# Side-chain swaps in a minibinder for a peptidase domain protein

The target is a Peptidase S24/S26A/S26B/S26C domain-containing protein from Eubacteriales.

Target sequence: MDYESYLAEHDSLTYRMTGVSMLPLLREGRDLFTVRRKEPGEKCRPGDVVLYRRPPNHYVLHRVMQIRNEDYVILGDNCIAREYGIRDEDILGVMTGYVRKGKTHSTEELPYRLYAFFMLRLSSLRIFLKRCGGKIRKIAGRIVHA

Starting minibinder: GDDPVFEMFVAFSRAVQTGDRAKLRQFVEAMKKEGVLTEENKKILRKPVRTEKKEINPNVVDFLLELLQ

The two are predicted to dock like this:
């Protein structure tokens, strides 16, 4: 997909998710993500999921964790290492929703907002669980299915 | 109900925001049963986390460690 050309011509893009970096929110083969074109001069907010260009030629969909004077601090939902140096001009779009099993979901929905709260505000706990050898799925099983 | 890990994060966030101590204890007990709460790991968990202005425990990690007492 040529993201830059498409979003130059269209207000939004819905496209297939690839990779594992936004698990458990977005799964390759299951989900499509929807981004709107970022407005000129727009400042993204902590918690936003953004489509951005990682120099030289990679495109990434990850979450803004913090805004600094000259850049954004970004982290994938399934990642442990924060990324620095991404600027406003690197960001092409802001996620507004996703499509799963034919159903459209919005980032305004309560389950999403609660999930995004965890990813933004409790990221240290999430990273800790990920570093514990993948026990996060077993812990989730005890909570959700118990 | 699509993904247990996603649903756990949702449920935990709800428990934090509403002050649901029983649910937070369930989470802590699940972590304990899976063996992730070693003394070394408890030190890592003491690092501050940010919460919204709802005053249940502004440092969720200290609260979780208290529940283990």
């Amino acid at each position: 997909m040529d993201y830059e050309s498409y979003l130059a011509e269209h207000d939004s893009l819905t496209y297939r998710m690839t990779g594992v970096s936004m698990l458990p929110l977005l799964r390759e083969g299951r989900d499509l993500f929807t981004v709107r074109r970022k407005e000129p001069g727009e400042k993204c907010r902590p918690g936003d999921v953004v489509l951005y260009r990682r120099p030289p030629n990679h495109y990434v969909l990850h979450r803004v964790m913090q805004i600094r004077n000259e850049d954004y601090v970004i982290l994938g939902d399934n990642c442990i290492a924060r990324e620095y140096g991404i600027r406003d001009e690197d960001i092409l779009g802001v996620m507004t929703g996703y499509v799963r099993k034919g159903k459209t979901h919005s980032t305004e929905e309560l389950p999403y907002r609660l999930y995004a709260f965890f990813m933004l505000r409790l990221s240290s706990l999430r990273i800790f669980l990920k570093r514990c050898g993948g026990k996060i799925r077993k812990i989730a099983g005890r909570i959700v299915h118990a | 109900g699509d993904d247990p890990v996603f649903e756990m994060f949702v449920a935990f966030s709800r428990a934090v925001q509403t002050g649901d101590r029983a649910k937070l204890r369930q989470f802590v007990e699940a972590m304990k049963k899976e063996g992730v709460l070693t003394e070394e790991n408890k030190k890592i968990l003491r690092k501050p986390v940010r919460t919204e202005k709802k005053e249940i425990n502004p440092n969720v990690v200290d609260f979780l460690l208290e529940l283990l007492q």

All structures and binding outcomes described here come from computational prediction, not measurement.

## Helices 1 and 2 against the target's helices

The first variant, Q17A/K33E, leaves predicted binding essentially unchanged. In binder helix 2, the glutamate replaces a like-charge pairing with target R142 by a salt bridge, while in helix 1 the alanine gives up contact with target F117. The effects may cancel, or both may be small. The starting design remains the current lead, and swaps carry forward only when a variant beats it.

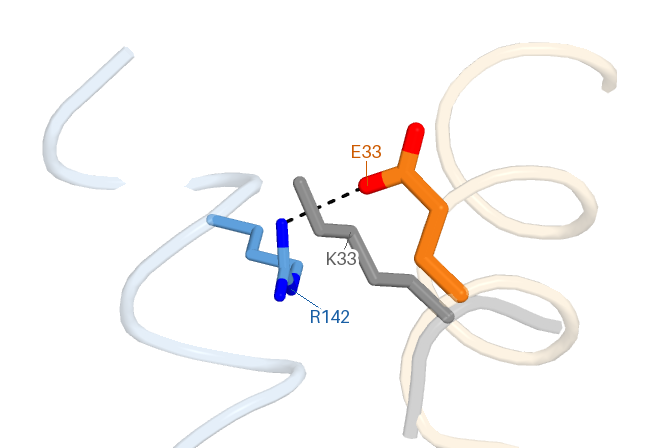
K33E beside target R142, with the old side chain in gray, the new one in orange and target residues in blue. Dashes in these pictures mark polar contacts in a single prediction; the discussion ignores those that don't recur across predictions.

Q17V, on its own, scores level with the current lead. Valine rests against target F117 as glutamine does, so making this contact more hydrophobic brings no evident benefit.

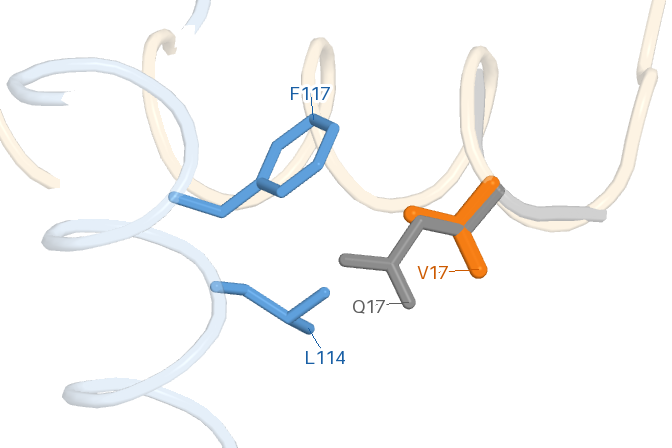
Q17V with target L114 and F117.

P4I/M31L/K33W/E34Y underperforms badly in silico. Binder E34's salt bridge to target R142 disappears and the binder shifts: Y34 now meets target F128 and I136, and position 31 trades target L129 and I139 for F118. Putting bulky aromatics in place of neighbouring charged residues may unseat helix 2, though no swap is isolated.

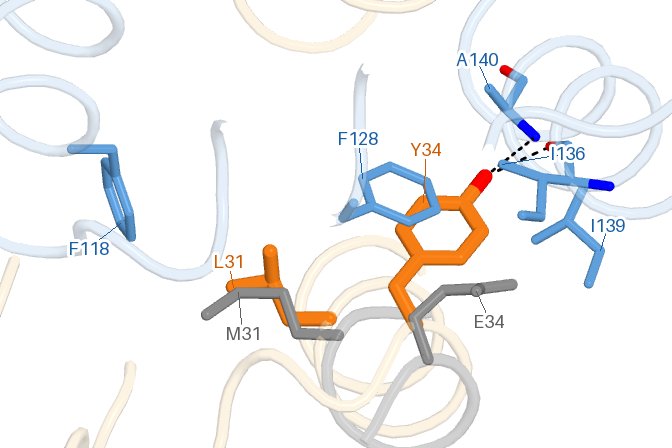
E34Y and M31L near target F118, F128 and I136, with the old binder laid onto the new pose.

With S13A/R14S/V36A/V60I, predicted binding is about the same. Position 13 loses its hydrogen bonds to the target backbone at L114 and F118, but alanine still nestles against both residues. Binder loop residue 36 now only grazes the target, and position 60, in helix 4, leaves target L122. New contacts, including binder P48 with target S124, may compensate.

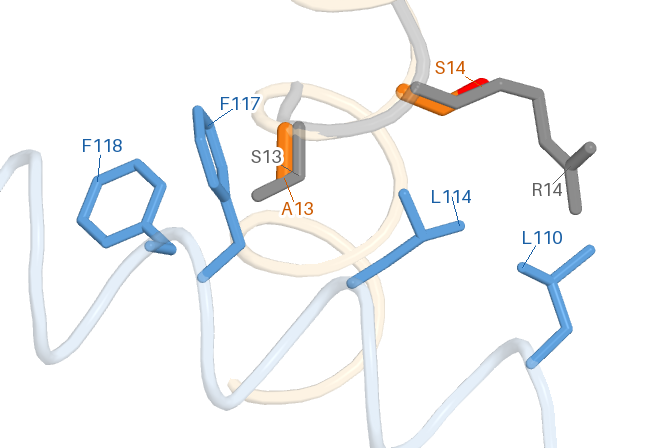
S13A and R14S with target L110, L114, F117 and F118.

P4Y/V10D scores far below the current lead, and the binder can no longer be placed reliably. In the lead, P4 only brushes the target, whereas V10 sits among target P111, L114 and Y115. Burying a charge in that hydrophobic patch is a likely cost, although the tyrosine could also contribute.

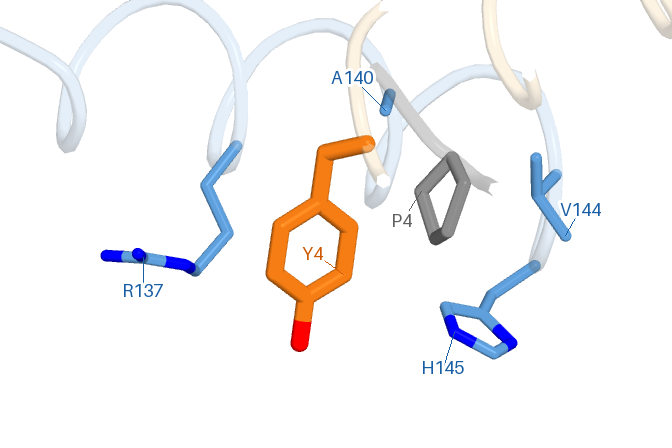
P4Y with target R137, A140, V144 and H145.

F12W/Q17Y/K33W/N41F sharply reduces predicted binding, again leaving the binder's position uncertain. Every swap adds bulk at an existing contact. Binder F12 normally fits among target F118, L122 and L125, where tryptophan may be too large, but the other swaps cannot be ruled out.

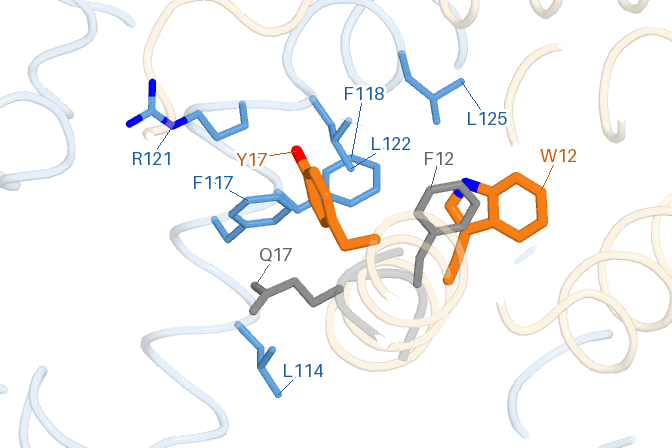
F12W and Q17Y, laid onto the earlier design's pose, near target F117, F118, L122 and L125.

## The binder's N-terminal end and the hydrophobic face

P4D outperforms the current lead in silico. Near the start of helix 1, where proline makes only glancing contact, aspartate lies against target A140 and hydrogen bonds to target H145. Its neighbour D3 also gains a salt bridge to target K101. These polar contacts plausibly secure the end of the helix, even as binder Q17 slips off target F117. P4D is carried forward.

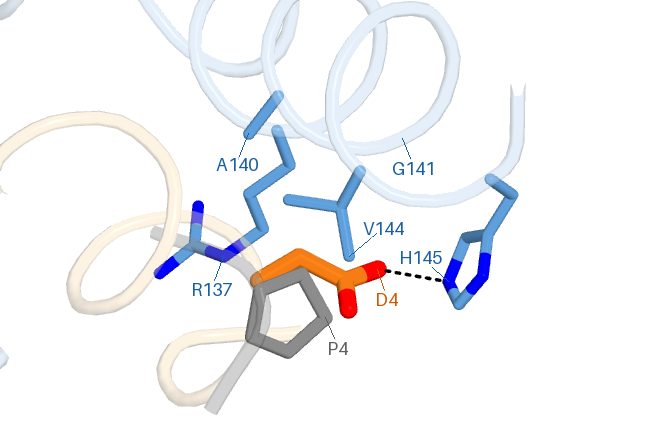
P4D with target R137, A140, G141, V144 and H145.

D2L/S13L scores far below this new lead and yields no dependable binding geometry. Leucine cannot make the salt bridges that binder D2 forms with target R27 and R137. At position 13, it replaces a small serine held close to the backbone of target L114. Lost charge pairing, crowding or both could be responsible.

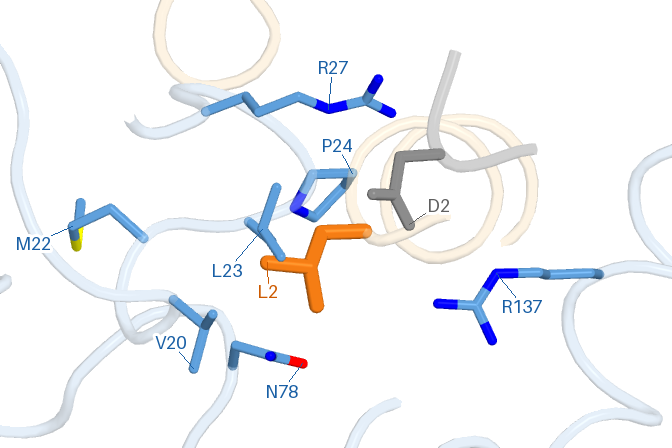
D2L, laid onto the earlier design's pose, near target L23, P24, R27 and R137.

The single swap M31Q greatly reduces predicted binding. The helix 2 methionine lies against target F128 and I139, while glutamine merely skims target L129. The side chains are similar in length, which suggests that the polar amide is unsuited to this oily surface. The disturbance reaches helix 1, where binder D4 loses its hold on target A140 and H145.

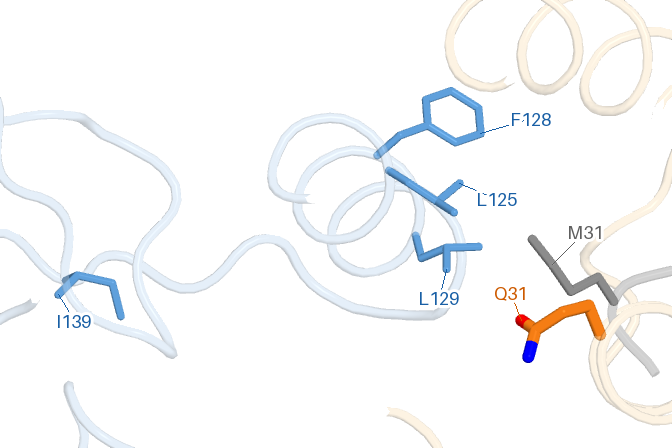
M31Q with target L125, F128, L129 and I139.

F9Y makes no appreciable difference in silico. The helix 1 ring keeps its place among target P24, Y115, F118, M119 and R126, losing only target I136. This site appears to accommodate a hydroxyl without rewarding it, and F9 stays.

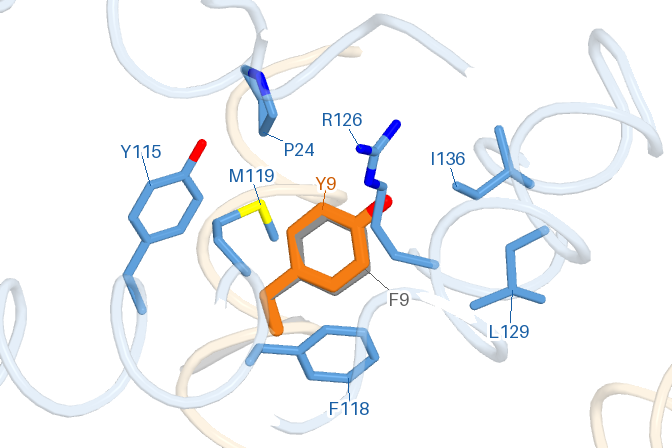
F9Y among target P24, Y115, F118, M119, R126 and I136.

F12Y/R14I/L37P/E55M underperforms by a wide margin in silico, with no reliable placement of the binder. The swaps bring a hydroxyl toward target F118, L122 and L125, alter a contact with target L114, put proline in a binder loop and remove helix 3's salt bridge to target R121. Their individual costs cannot be separated.

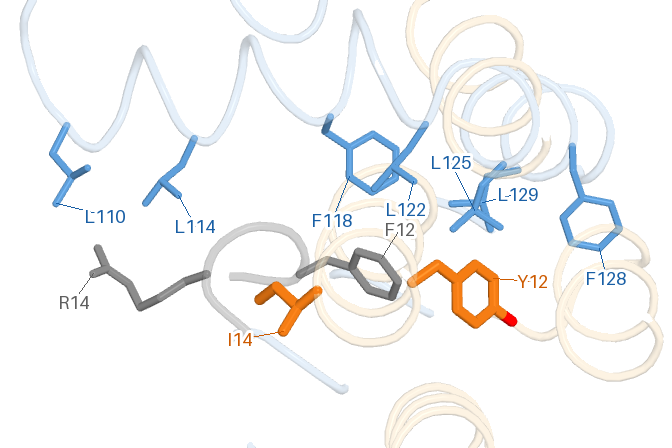
F12Y and R14I, laid onto the earlier design's pose, near target L114, F118, L122 and L125.

V5Y scores below the current lead. Tyrosine keeps valine's contacts with target P24, I136 and R137 but loses target A140, and binder E34 no longer nestles against target R142. A large ring at this helix 1 position may disturb the fit of the neighbouring helix.

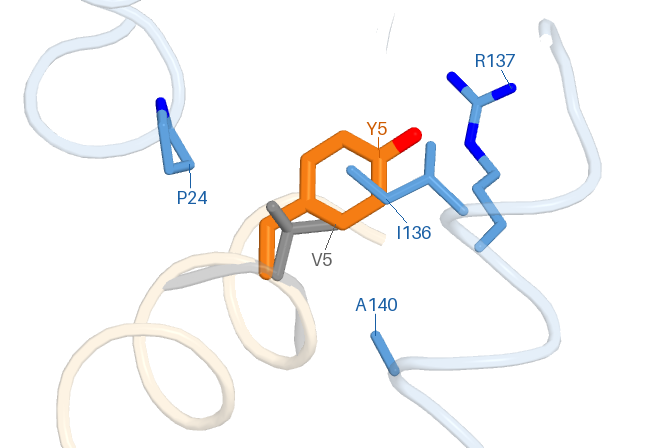
V5Y with target P24, I136, R137 and A140.

## Helix 3 alongside helix 1

S13A/P48I greatly improves predicted binding. In helix 3, proline touches only target S124, whereas isoleucine also reaches target L125 and F128. In helix 1, alanine gives up a hydrogen bond to the target backbone and sits against target L114 and F117. Because S13A appeared earlier in a neutral variant, the added hydrophobic contact at 48 is a tempting explanation, but neither swap is tested alone. Both join the current lead.

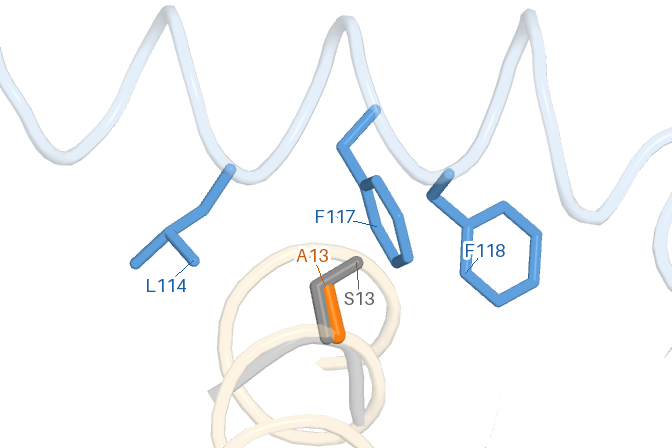
S13A with target L114, F117 and F118.

V10I/F12H/E34N/E55K scores far below that lead, and no trustworthy pose emerges. Histidine brings polarity to the hydrophobic site around target F118, asparagine cannot keep the salt bridge to target R142, and lysine would place a positive charge near target R121. Any of these could hurt, as could extra bulk beside target L114 and Y115.

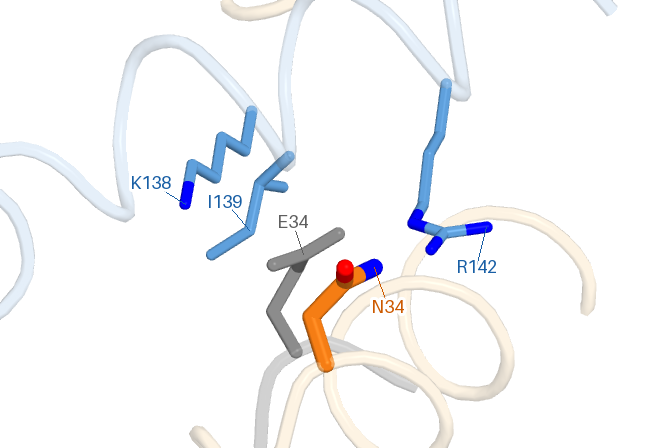
E34N, laid onto the earlier design's pose, near target K138, I139 and R142.

Predicted binding is effectively unchanged by K53I. The helix 3 lysine has no lasting target partner, and isoleucine finds target L122. Other contacts rearrange in both directions: binder M31 gains target F128, while binder V5 loses target I136 and A140. An added contact does not guarantee a better design, and the lead stands.

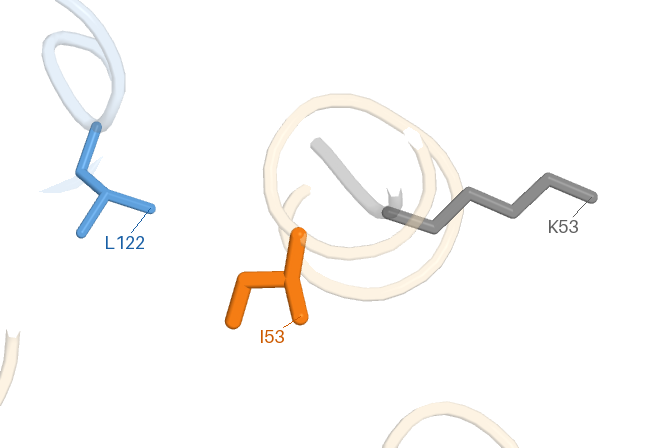
K53I beside target L122.

V5I likewise ties with the current lead in silico. Isoleucine retains target P24, I136 and R137 and drops target A140. Tyrosine shows that same pattern, so its earlier penalty probably reflects size or shape more than the missing contact.

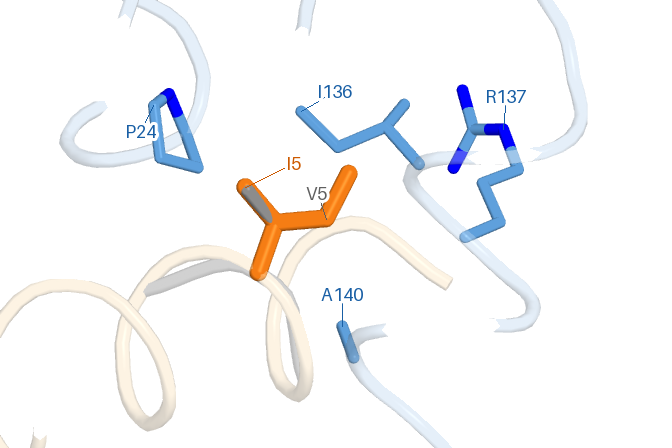
V5I with target P24, I136, R137 and A140.

D2G/D3I/F12L/Q26Y scores about even with the current lead. Binder positions 2 and 3 surrender their salt bridges, and L12 keeps only target F118. In exchange, binder I3 meets target R137, A140 and G141, and Y26 in helix 2 meets target R142, I143 and A146. New packing may offset the losses, but none of these swaps is kept.

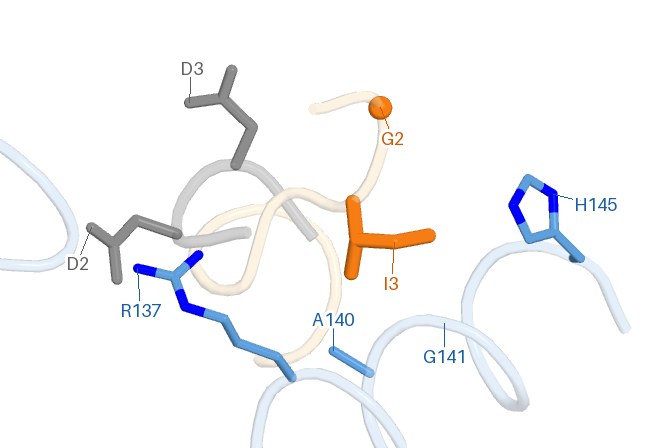
D3I and D2G near target R137, A140, G141 and H145, with the old binder laid onto the new pose.

V5I/M8A/Q17I/K53I scores above the current lead and replaces it. Binder I5 stays against target P24, I136 and R137, I17 rests on target F117, and I53 just grazes target L122. Shrinking position 8 sheds target I136, I139 and I143, leaving target A140. Meanwhile, binder E52 in helix 3 gains hydrogen bonds to the target backbone at S123 and L125. V5I and K53I are each neutral alone, which points to M8A, Q17I or a combined effect. The binder may settle differently, but contacts at the swapped positions do not themselves explain the gain.

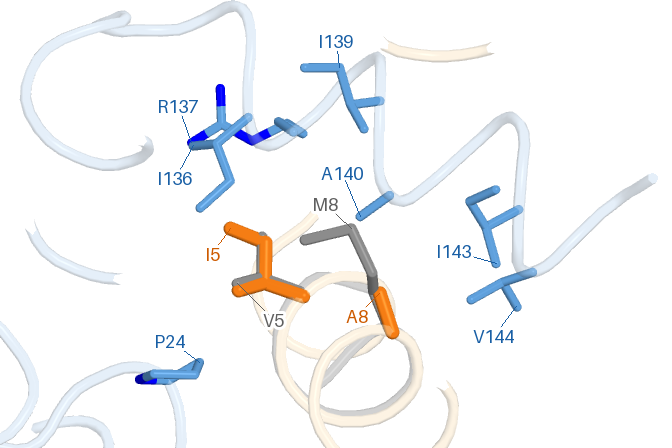
V5I and M8A with target P24, I136, R137, I139, A140 and I143.

## The whole interface

This last variant is the best overall. It carries P4D/V5I/M8A/S13A/Q17I/P48I/K53I, far outperforms the starting design in silico and has a confidently predicted interface.

Final sequence: GDDDIFEAFVAFARAVITGDRAKLRQFVEAMKKEGVLTEENKKILRKIVRTEIKEINPNVVDFLLELLQ

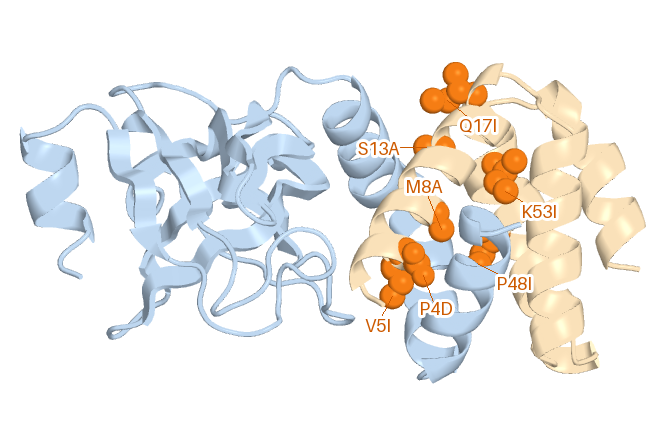
The whole final complex, with the target in pale blue, the binder in pale orange and side chains that differ from the start as orange spheres.

The predictions favor a hydrophobic face on binder helix 1, with aromatics at 6, 9 and 12 and valine at 10 covering target P24, L114, Y115, F118 and L122. Around them, the best design has alanine at 8 and 13 and isoleucine at 17, while valine or isoleucine suits position 5. Hydrophobic coverage continues with binder M31 against target I139, binder I44 and L45 against target F128, and binder I48 against target S124 and L125.

Acidic side chains are favored around that face. Binder D2 and D3 pair with target R27, R30, R100 and K101, though other contacts may substitute for them. Binder D4 hydrogen bonds to target H145, E34 pairs with target R142, and E52 engages the target backbone from S123 to L125.

The clearest things to avoid are a polar amide at binder position 31 and a large ring at 5. With less certainty, because the swaps come in groups, the predictions also disfavor a charge at 10, a larger or more polar ring at 12, bulk at 13 and loss of the glutamate at 34.